The target is the copper-transporting P-type ATPase from Poriferisphaera corsica, possibly a single domain of it: MVCGEASVVMKGCKISLLGEGIKEFVMSTVVIKISGMKCEGCVGEVQARLSKVRGVRTAVVDLASCEASVQIEDGVADVDMLMAVVKDAGFDAAPAFGS

The starting binder is a nanobody, numbered sequentially along its chain: QVQLQESGGGSVQAGGSLKLSCAASGRTDSIDSMGWFRQAPGQDREFVATIYGESSAPYADSVKGRFTISRDNAKNTGYLQMNSLKPEDTAVYYCAALARGPDRPYSYEAYWGQGTQVTVSS

Folding the sequences together gives this model.
């Protein structure tokens, strides 16, 4: 059973020197469609809130596409947590369809 | 694994209303969100609305206030209520679903319907 490629080397547990049961965190990217964002201030607020969620590695919010790209650690953060954060910031959100 | 079938398209006069339906079959318990997209001749497919759960529903600015997306999980069916229709809403409307993959619970697969034509006359 093989997980998809997980770039968790920077987690310290996968510094190649160990060679033993390296603790791999499965990372996923969740793209979120967000409606109601009209200005860069809104973008910054949503990005800051998403970045503070436990298990979120990165969050980038783009005003032009009205989407957030969020890297999460599977099992620590999940889609429901991300949706709640955006909704609490005052915006409607749902997972985006690719492209 | 998931099949989507749209219905409810047709021709209406400007100012009229239509309700589109999207029946899902197959692995419907894996569907986390449903959405609607549209494509007019000579244009790229355009996001219209999506719904996660029963209450969080982003809309394209061009349809906000006029269109309402909903879903009935007991019937595995999504809906798009389109009010105050305008000629620029003329397009083929596609239903879409995001389903969790069998091997990765946070890895979505997108499924698309065949599309239903909506024509709005002046």
């Amino acid at each position: 059973m093989v997980c998809g490629e997980a770039s968790v080397v920077m987690k310290g547990c996968k510094i190649s020197l160990l060679g033993e049961g390296i603790k791999e965190f499965v990372m996923s990217t969740v793209v979120i469609k967000i409606s109601g964002m009209k200005c860069e201030g809104c973008v910054g607020e949503v990005q800051a809130r998403l970045s503070k969620v436990r298990g979120v590695r990165t969050a980038v919010v783009d005003l032009a596409s009205c989407e957030a790209s969020v890297q999460i650690e599977d099992g620590v953060a999940d889609v429901d947590m991300l949706m709640a954060v955006v909704k609490d910031a005052g915006f409607d959100a749902a997972p985006a369809f690719g492209s | 694994q998931v099949q989507l079938q749209e219905s409810g398209g047709g021709s209406v006069q400007a100012g009229g209303s239509l309700k589109l339906s999207c029946a899902a079959s197959g692995r419907t318990d894996s569907i986390d969100s449903m959405g609607w997209f549209r494509q007019a001749p000579g244009q790229d497919r355009e996001f219209v609305a999506t719904i996660y759960g029963e209450s969080s529903a982003p809309y394209a600015d061009s349809v906000k206030g006029r269109f309402t997306i909903s879903r009935d999980n007991a019937k595995n069916t999504g809906y798009l209520q389109m009010n105050s229709l305008k000629p620029e809403d003329t397009a083929v409307y596609y239903c879409a679903a995001l389903a969790r993959g069998p091997d990765r619970p946070y890895s979505y697969e997108a499924y698309w319907g065949q599309g239903t034509q909506v024509t709005v006359s002046s």

Every structure and effect described here comes from computational prediction rather than measurement.

## Design 1: Y52N

Tyr52, in the binder's CDR2, lies against the target's Val79, Met83, Ala94 and Pro95 and hydrogen bonds to Asp80. Changing it to asparagine is predicted to be very harmful, and no reliable binding pose emerges. Asparagine can still form hydrogen bonds, but it is probably too small and polar to cover this hydrophobic patch.

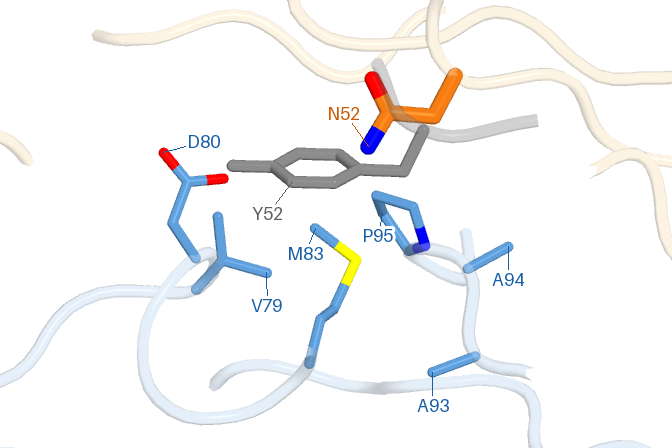
Y52N near the target's Val79, Asp80, Met83, Ala94 and Pro95, with the old side chain gray, the new one orange and target residues blue. Dashes in these pictures mark polar contacts in a single prediction; some don't hold up in repeat predictions, and the text doesn't count them.

## Design 2: Y106D

In CDR3, Tyr106 rests on the target's Asp74 and Asp78. Aspartate here is predicted to be harmful, so the starting design remains the current lead. The pose becomes uncertain, plausibly because the mutation removes a ring and puts a negative charge beside two others.

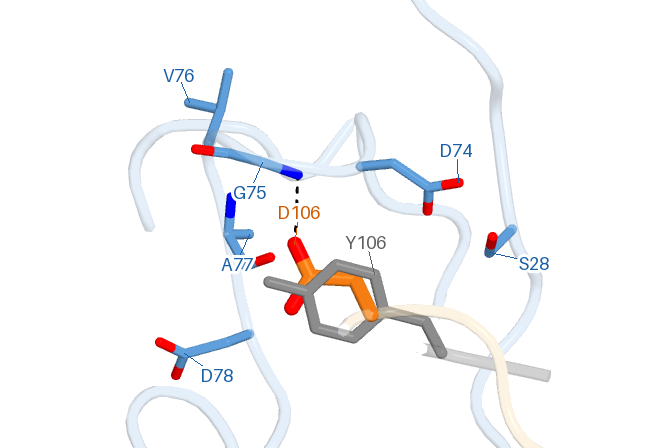
Y106D beside the target's Asp74 and Asp78.

## Design 3: S33V

The binder's Ser33, in CDR1, only grazes the target's Pro95 and Phe97. Valine is predicted to be helpful, and this design becomes the current lead.

Val33 packs against both rings, which likely suit its nonpolar branches better than a hydroxyl. The pose also shifts. The binder's Thr50 moves from the target's Ala94 to Phe97, its Leu98 reaches the target's Ala96, and its Arg100 forms a salt bridge with Asp80. Meanwhile, the binder's Phe47 and Tyr52 lose touch with the target's Lys33 and Val79, respectively.

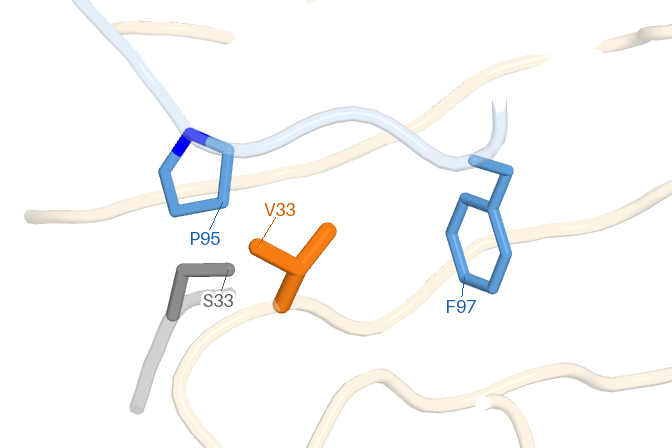
S33V with the target's Pro95 and Phe97.

## Design 4: Y106H

The binder's Tyr106 now contacts the target's Asp74, Gly75 and Asp78, with a backbone hydrogen bond to Val79. Histidine in its place is predicted to be harmful. It keeps the backbone bond and both touches and hydrogen bonds to Asp78, but no longer covers Asp74 or Gly75. Here the new bond apparently does not repay the lost packing.

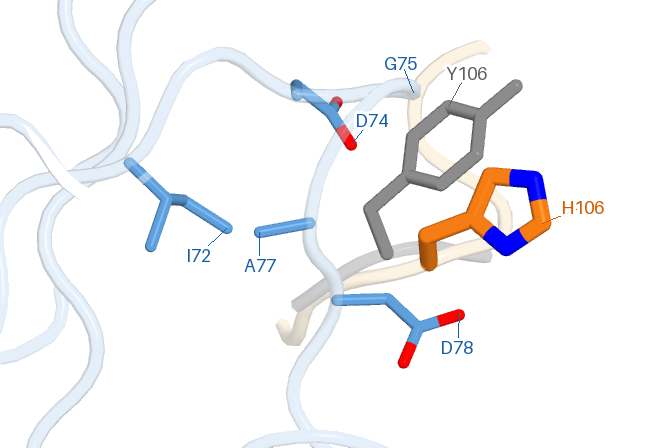
Y106H near the target's Asp74, Gly75 and Asp78.

## Design 5: A96W/Y106N

Two CDR3 residues change together: Ala96, which touches the target's Phe97, and Tyr106, which lies along the target's Asp74, Gly75 and Asp78. The pair is predicted to be severely harmful and yields no dependable pose. Crowding by tryptophan or loss of the tyrosine ring could be responsible, and this design cannot separate them.

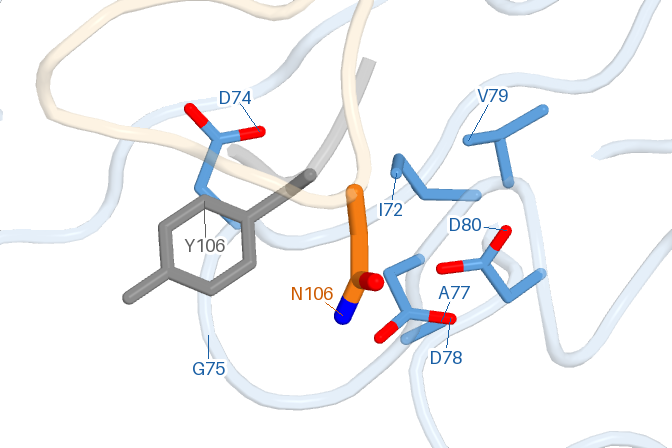
Y106N laid onto the earlier pose, near the target's Asp74, Gly75, Asp78 and Val79.

## Design 6: D32S/V33A

In CDR1, Asp32 has no consistent target contact, while Val33 sits against the target's Pro95 and Phe97. Shortening both is predicted to be harmful, and the pose is left in doubt. Losing valine's packing would fit the S33V result, though D32S may also contribute.

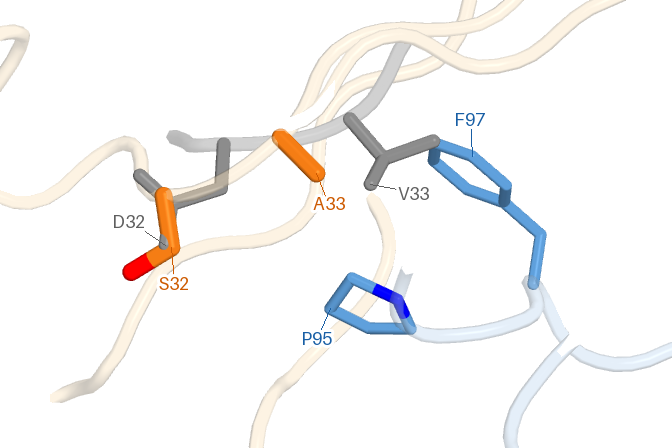
D32S/V33A with the target's Pro95 and Phe97.

## Design 7: A96W

This time the binder's Ala96, next to the target's Phe97, changes alone. Tryptophan is predicted to be very harmful even without a second mutation. No convincing pose forms, which suggests that there is room for a methyl group beside Phe97 but not for a double ring.

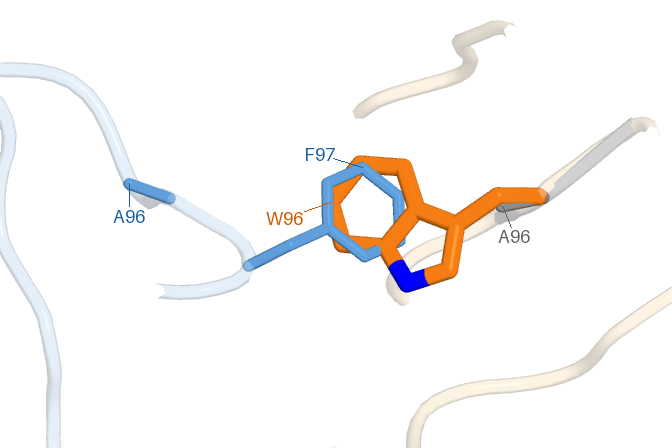
A96W laid onto the earlier pose, beside the target's Ala96 and Phe97.

## Design 8: Y52I

In the current lead, the binder's Tyr52 covers the target's Ala94 and Pro95. Like asparagine, isoleucine is predicted to be strongly harmful and gives no reliable pose. Hydrophobicity alone therefore seems insufficient, and the flat shape or reach of tyrosine probably matters.

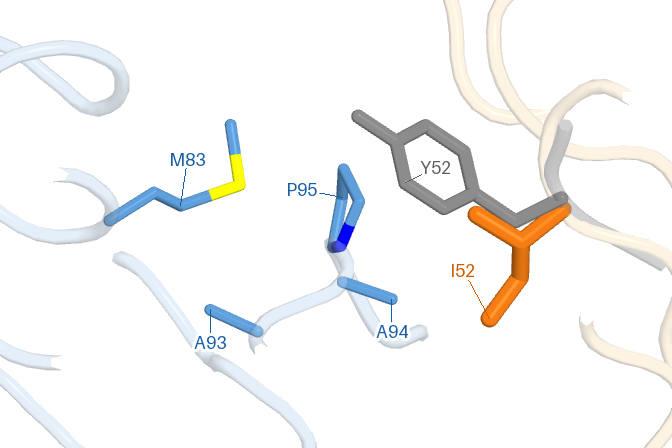
Y52I laid onto the earlier pose, near the target's Met83, Ala94 and Pro95.

## Design 9: Y108F

Tyr108 in CDR3 nestles against the target's Val79 and Pro95. Removing its hydroxyl is predicted to be harmful.

Phenylalanine keeps both contacts, but the pose moves. The binder's Phe47 regains the target's Lys33, and Tyr52 regains Asp80 and Met83. In exchange, the binder's Leu98 leaves the target's Ala96, and Arg104 loses its bonds to Ser28 and Asp74. The hydroxyl may help position CDR3, though its own contacts do not show how.

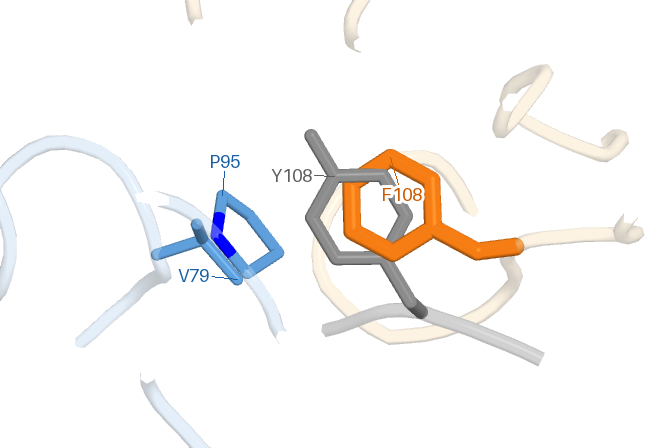
Y108F with the target's Val79 and Pro95.

## Design 10: S56N

Ser56 in CDR2 just brushes the target's Ala94. Asparagine is predicted to be helpful, so S56N joins S33V in the current lead. The longer side chain lightly touches the target's strand residues Ser35, Asp92, Ala93 and Ala94, and the binder's Trp112 picks up a contact with Phe97. An amide may suit this partly polar surface, but such faint contacts leave the reason uncertain.

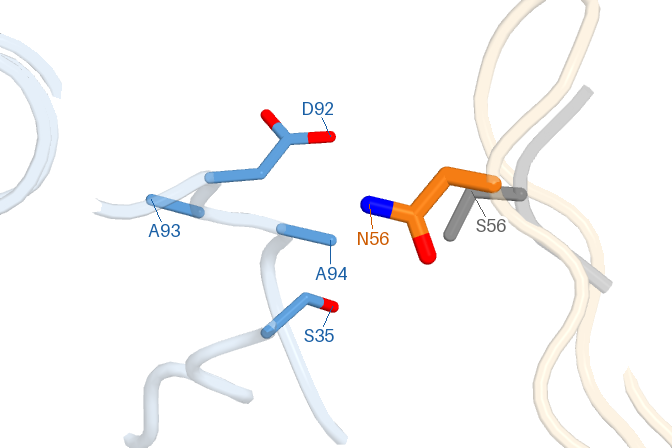
S56N near the target's Ser35, Asp92, Ala93 and Ala94.

## Design 11: G35S/A96Y

The binder's Gly35, in CDR1, is in slight contact with the target's Phe97, and its Ala96 presses on the same ring. Enlarging both is predicted to be highly harmful, with no trustworthy pose. Tyrosine may crowd Phe97 as tryptophan seemed to, but the serine's share is unknown.

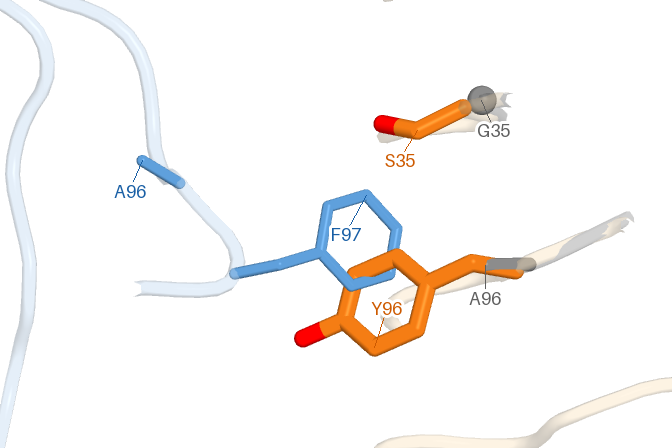
G35S/A96Y laid onto the earlier pose, beside the target's Ala96 and Phe97.

## Design 12: G35I

Now the binder's Gly35, at the edge of the target's Phe97, changes by itself. Isoleucine is predicted to be very harmful and again leaves the pose unresolved. Having no side chain, glycine probably provides the space that the target's ring occupies.

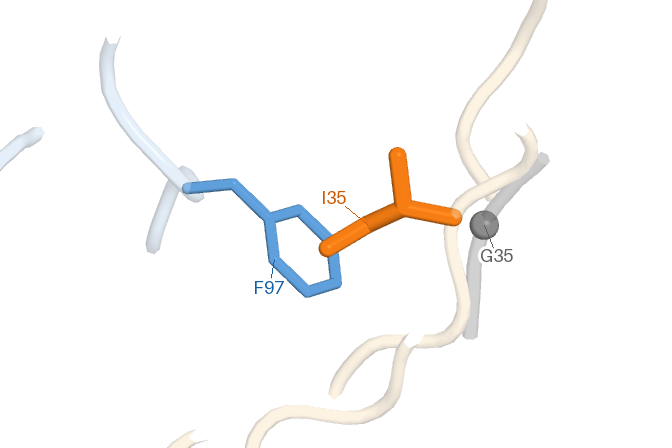
G35I laid onto the earlier pose, next to the target's Phe97.

## Design 13: A110E

Ala110 in CDR3 also touches the target's Phe97. Glutamate here is predicted to be helpful and is carried into the current lead.

Glu110 keeps that contact and extends along the target's tail, hydrogen bonding to the backbone of Gly98 and Ser99 and to the Ser99 side chain, against which it also packs. The binder's Trp112 loses Phe97. Backbone NH groups and a hydroxyl are good partners for a carboxylate, which likely explains the gain.

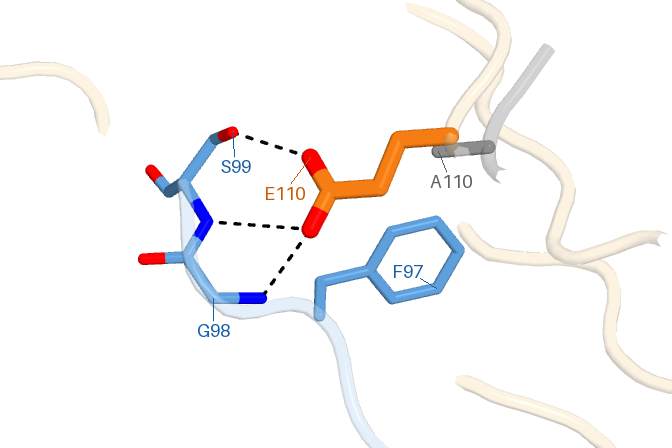
A110E with the target's Phe97, Gly98 and Ser99.

## Design 14: Y106H

The binder's Tyr106 still lies on the target's Asp74, Gly75 and Asp78, with its backbone bonded to Val79. In this newer background, histidine is once more predicted to be harmful. It retains Gly75, Asp78 and the backbone bond and adds a hydrogen bond to Asp78, but loses Asp74. Reduced coverage of that loop may again be the cost.

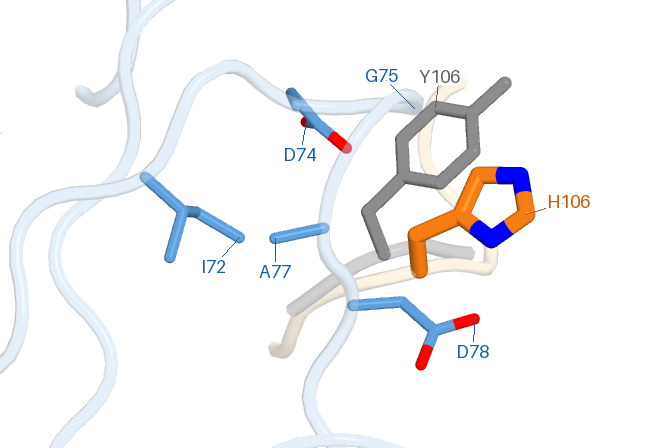
Y106H beside the target's Asp74, Gly75 and Asp78.

## Design 15: N56R

The binder's Asn56 skims the target's Ala93 and Ala94 in the current lead. Switching to arginine is predicted to be very harmful. Arg56 packs against the target's Asp92 and forms a salt bridge with it, yet the binder's Arg104 loses its own bridge to Asp74. Accommodating the long side chain may disturb the fit elsewhere, so a new charge pair is no guarantee of improvement.

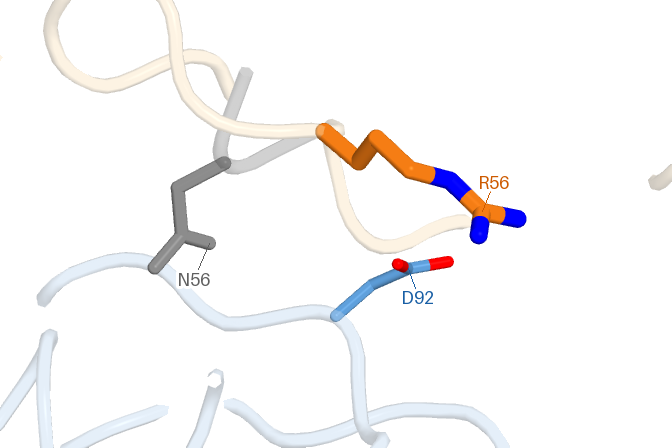
N56R with the target's Asp92, with the old binder laid onto the new pose.

## Design 16: G101R/Y106H

Gly101 in CDR3 makes no lasting target contact, while Tyr106 has its familiar contacts with the target's Asp74, Gly75, Asp78 and Val79. Together, the mutations are predicted to be helpful, and both enter the current lead.

His106 now rests on the target's Asp78 and hydrogen bonds to Asp80. The binder's Arg104 packs against Asp74 and Phe47 returns to the target's Lys33, while the binder's Ser107 loses a hydrogen bond to Ser28.

Since Y106H alone was unfavorable in the same background, G101R makes the difference, yet Arg101 has no steady contact of its own. It may reshape the loop or add positive charge near an acidic surface. Without a design carrying G101R alone, it is unclear whether the histidine contributes.

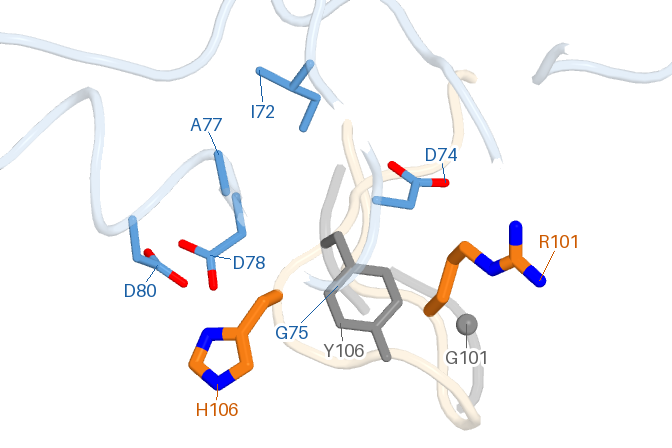
G101R/Y106H near the target's Asp74, Asp78 and Asp80.

## What this target wants

The best design overall carries S33V/S56N/G101R/Y106H/A110E and is predicted to be far better than the start, with a confidently modelled interface: QVQLQESGGGSVQAGGSLKLSCAASGRTDSIDVMGWFRQAPGQDREFVATIYGESNAPYADSVKGRFTISRDNAKNTGYLQMNSLKPEDTAVYYCAALARRPDRPHSYEEYWGQGTQVTVSS

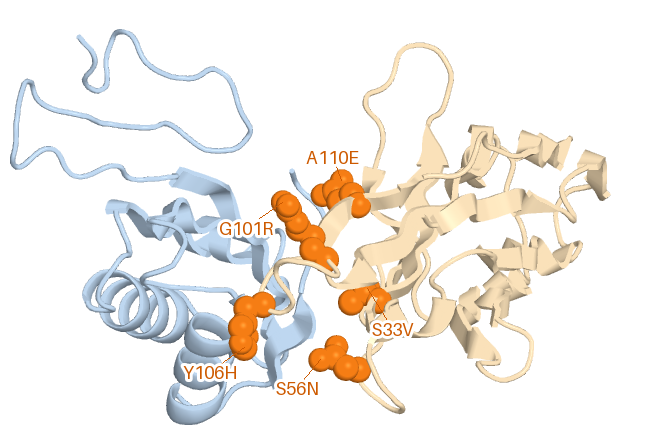
The final complex, with the target pale blue, the binder pale orange and side chains that differ from the start as orange spheres.

The predictions favor a snug, mostly nonpolar pocket for the target's Phe97, lined by the binder's Val33, Phe37, Thr50, Ala96 and Leu98. Valine does better than serine at position 33, while binder positions 35 and 96 are best left as glycine and alanine. Around the target's Pro95, the predictions favor tyrosine at both 52 and 108, where even phenylalanine at 108 falls short.

Outside that core, the favored partners are polar. The binder's Glu110 bonds to the target's Gly98 and Ser99, Asn56 ends up hydrogen bonded to Asp92, and Arg100 and Arg104 pair with Asp80 and Asp74. Binder position 106 appears to need a ring against the target's Asp78, either tyrosine or, when accompanied by Arg101, histidine.

The predictions argue against bulk at binder positions 35 and 96, giving up the tyrosine at 52, a negative charge at 106, and arginine at 56, despite the salt bridge it offers.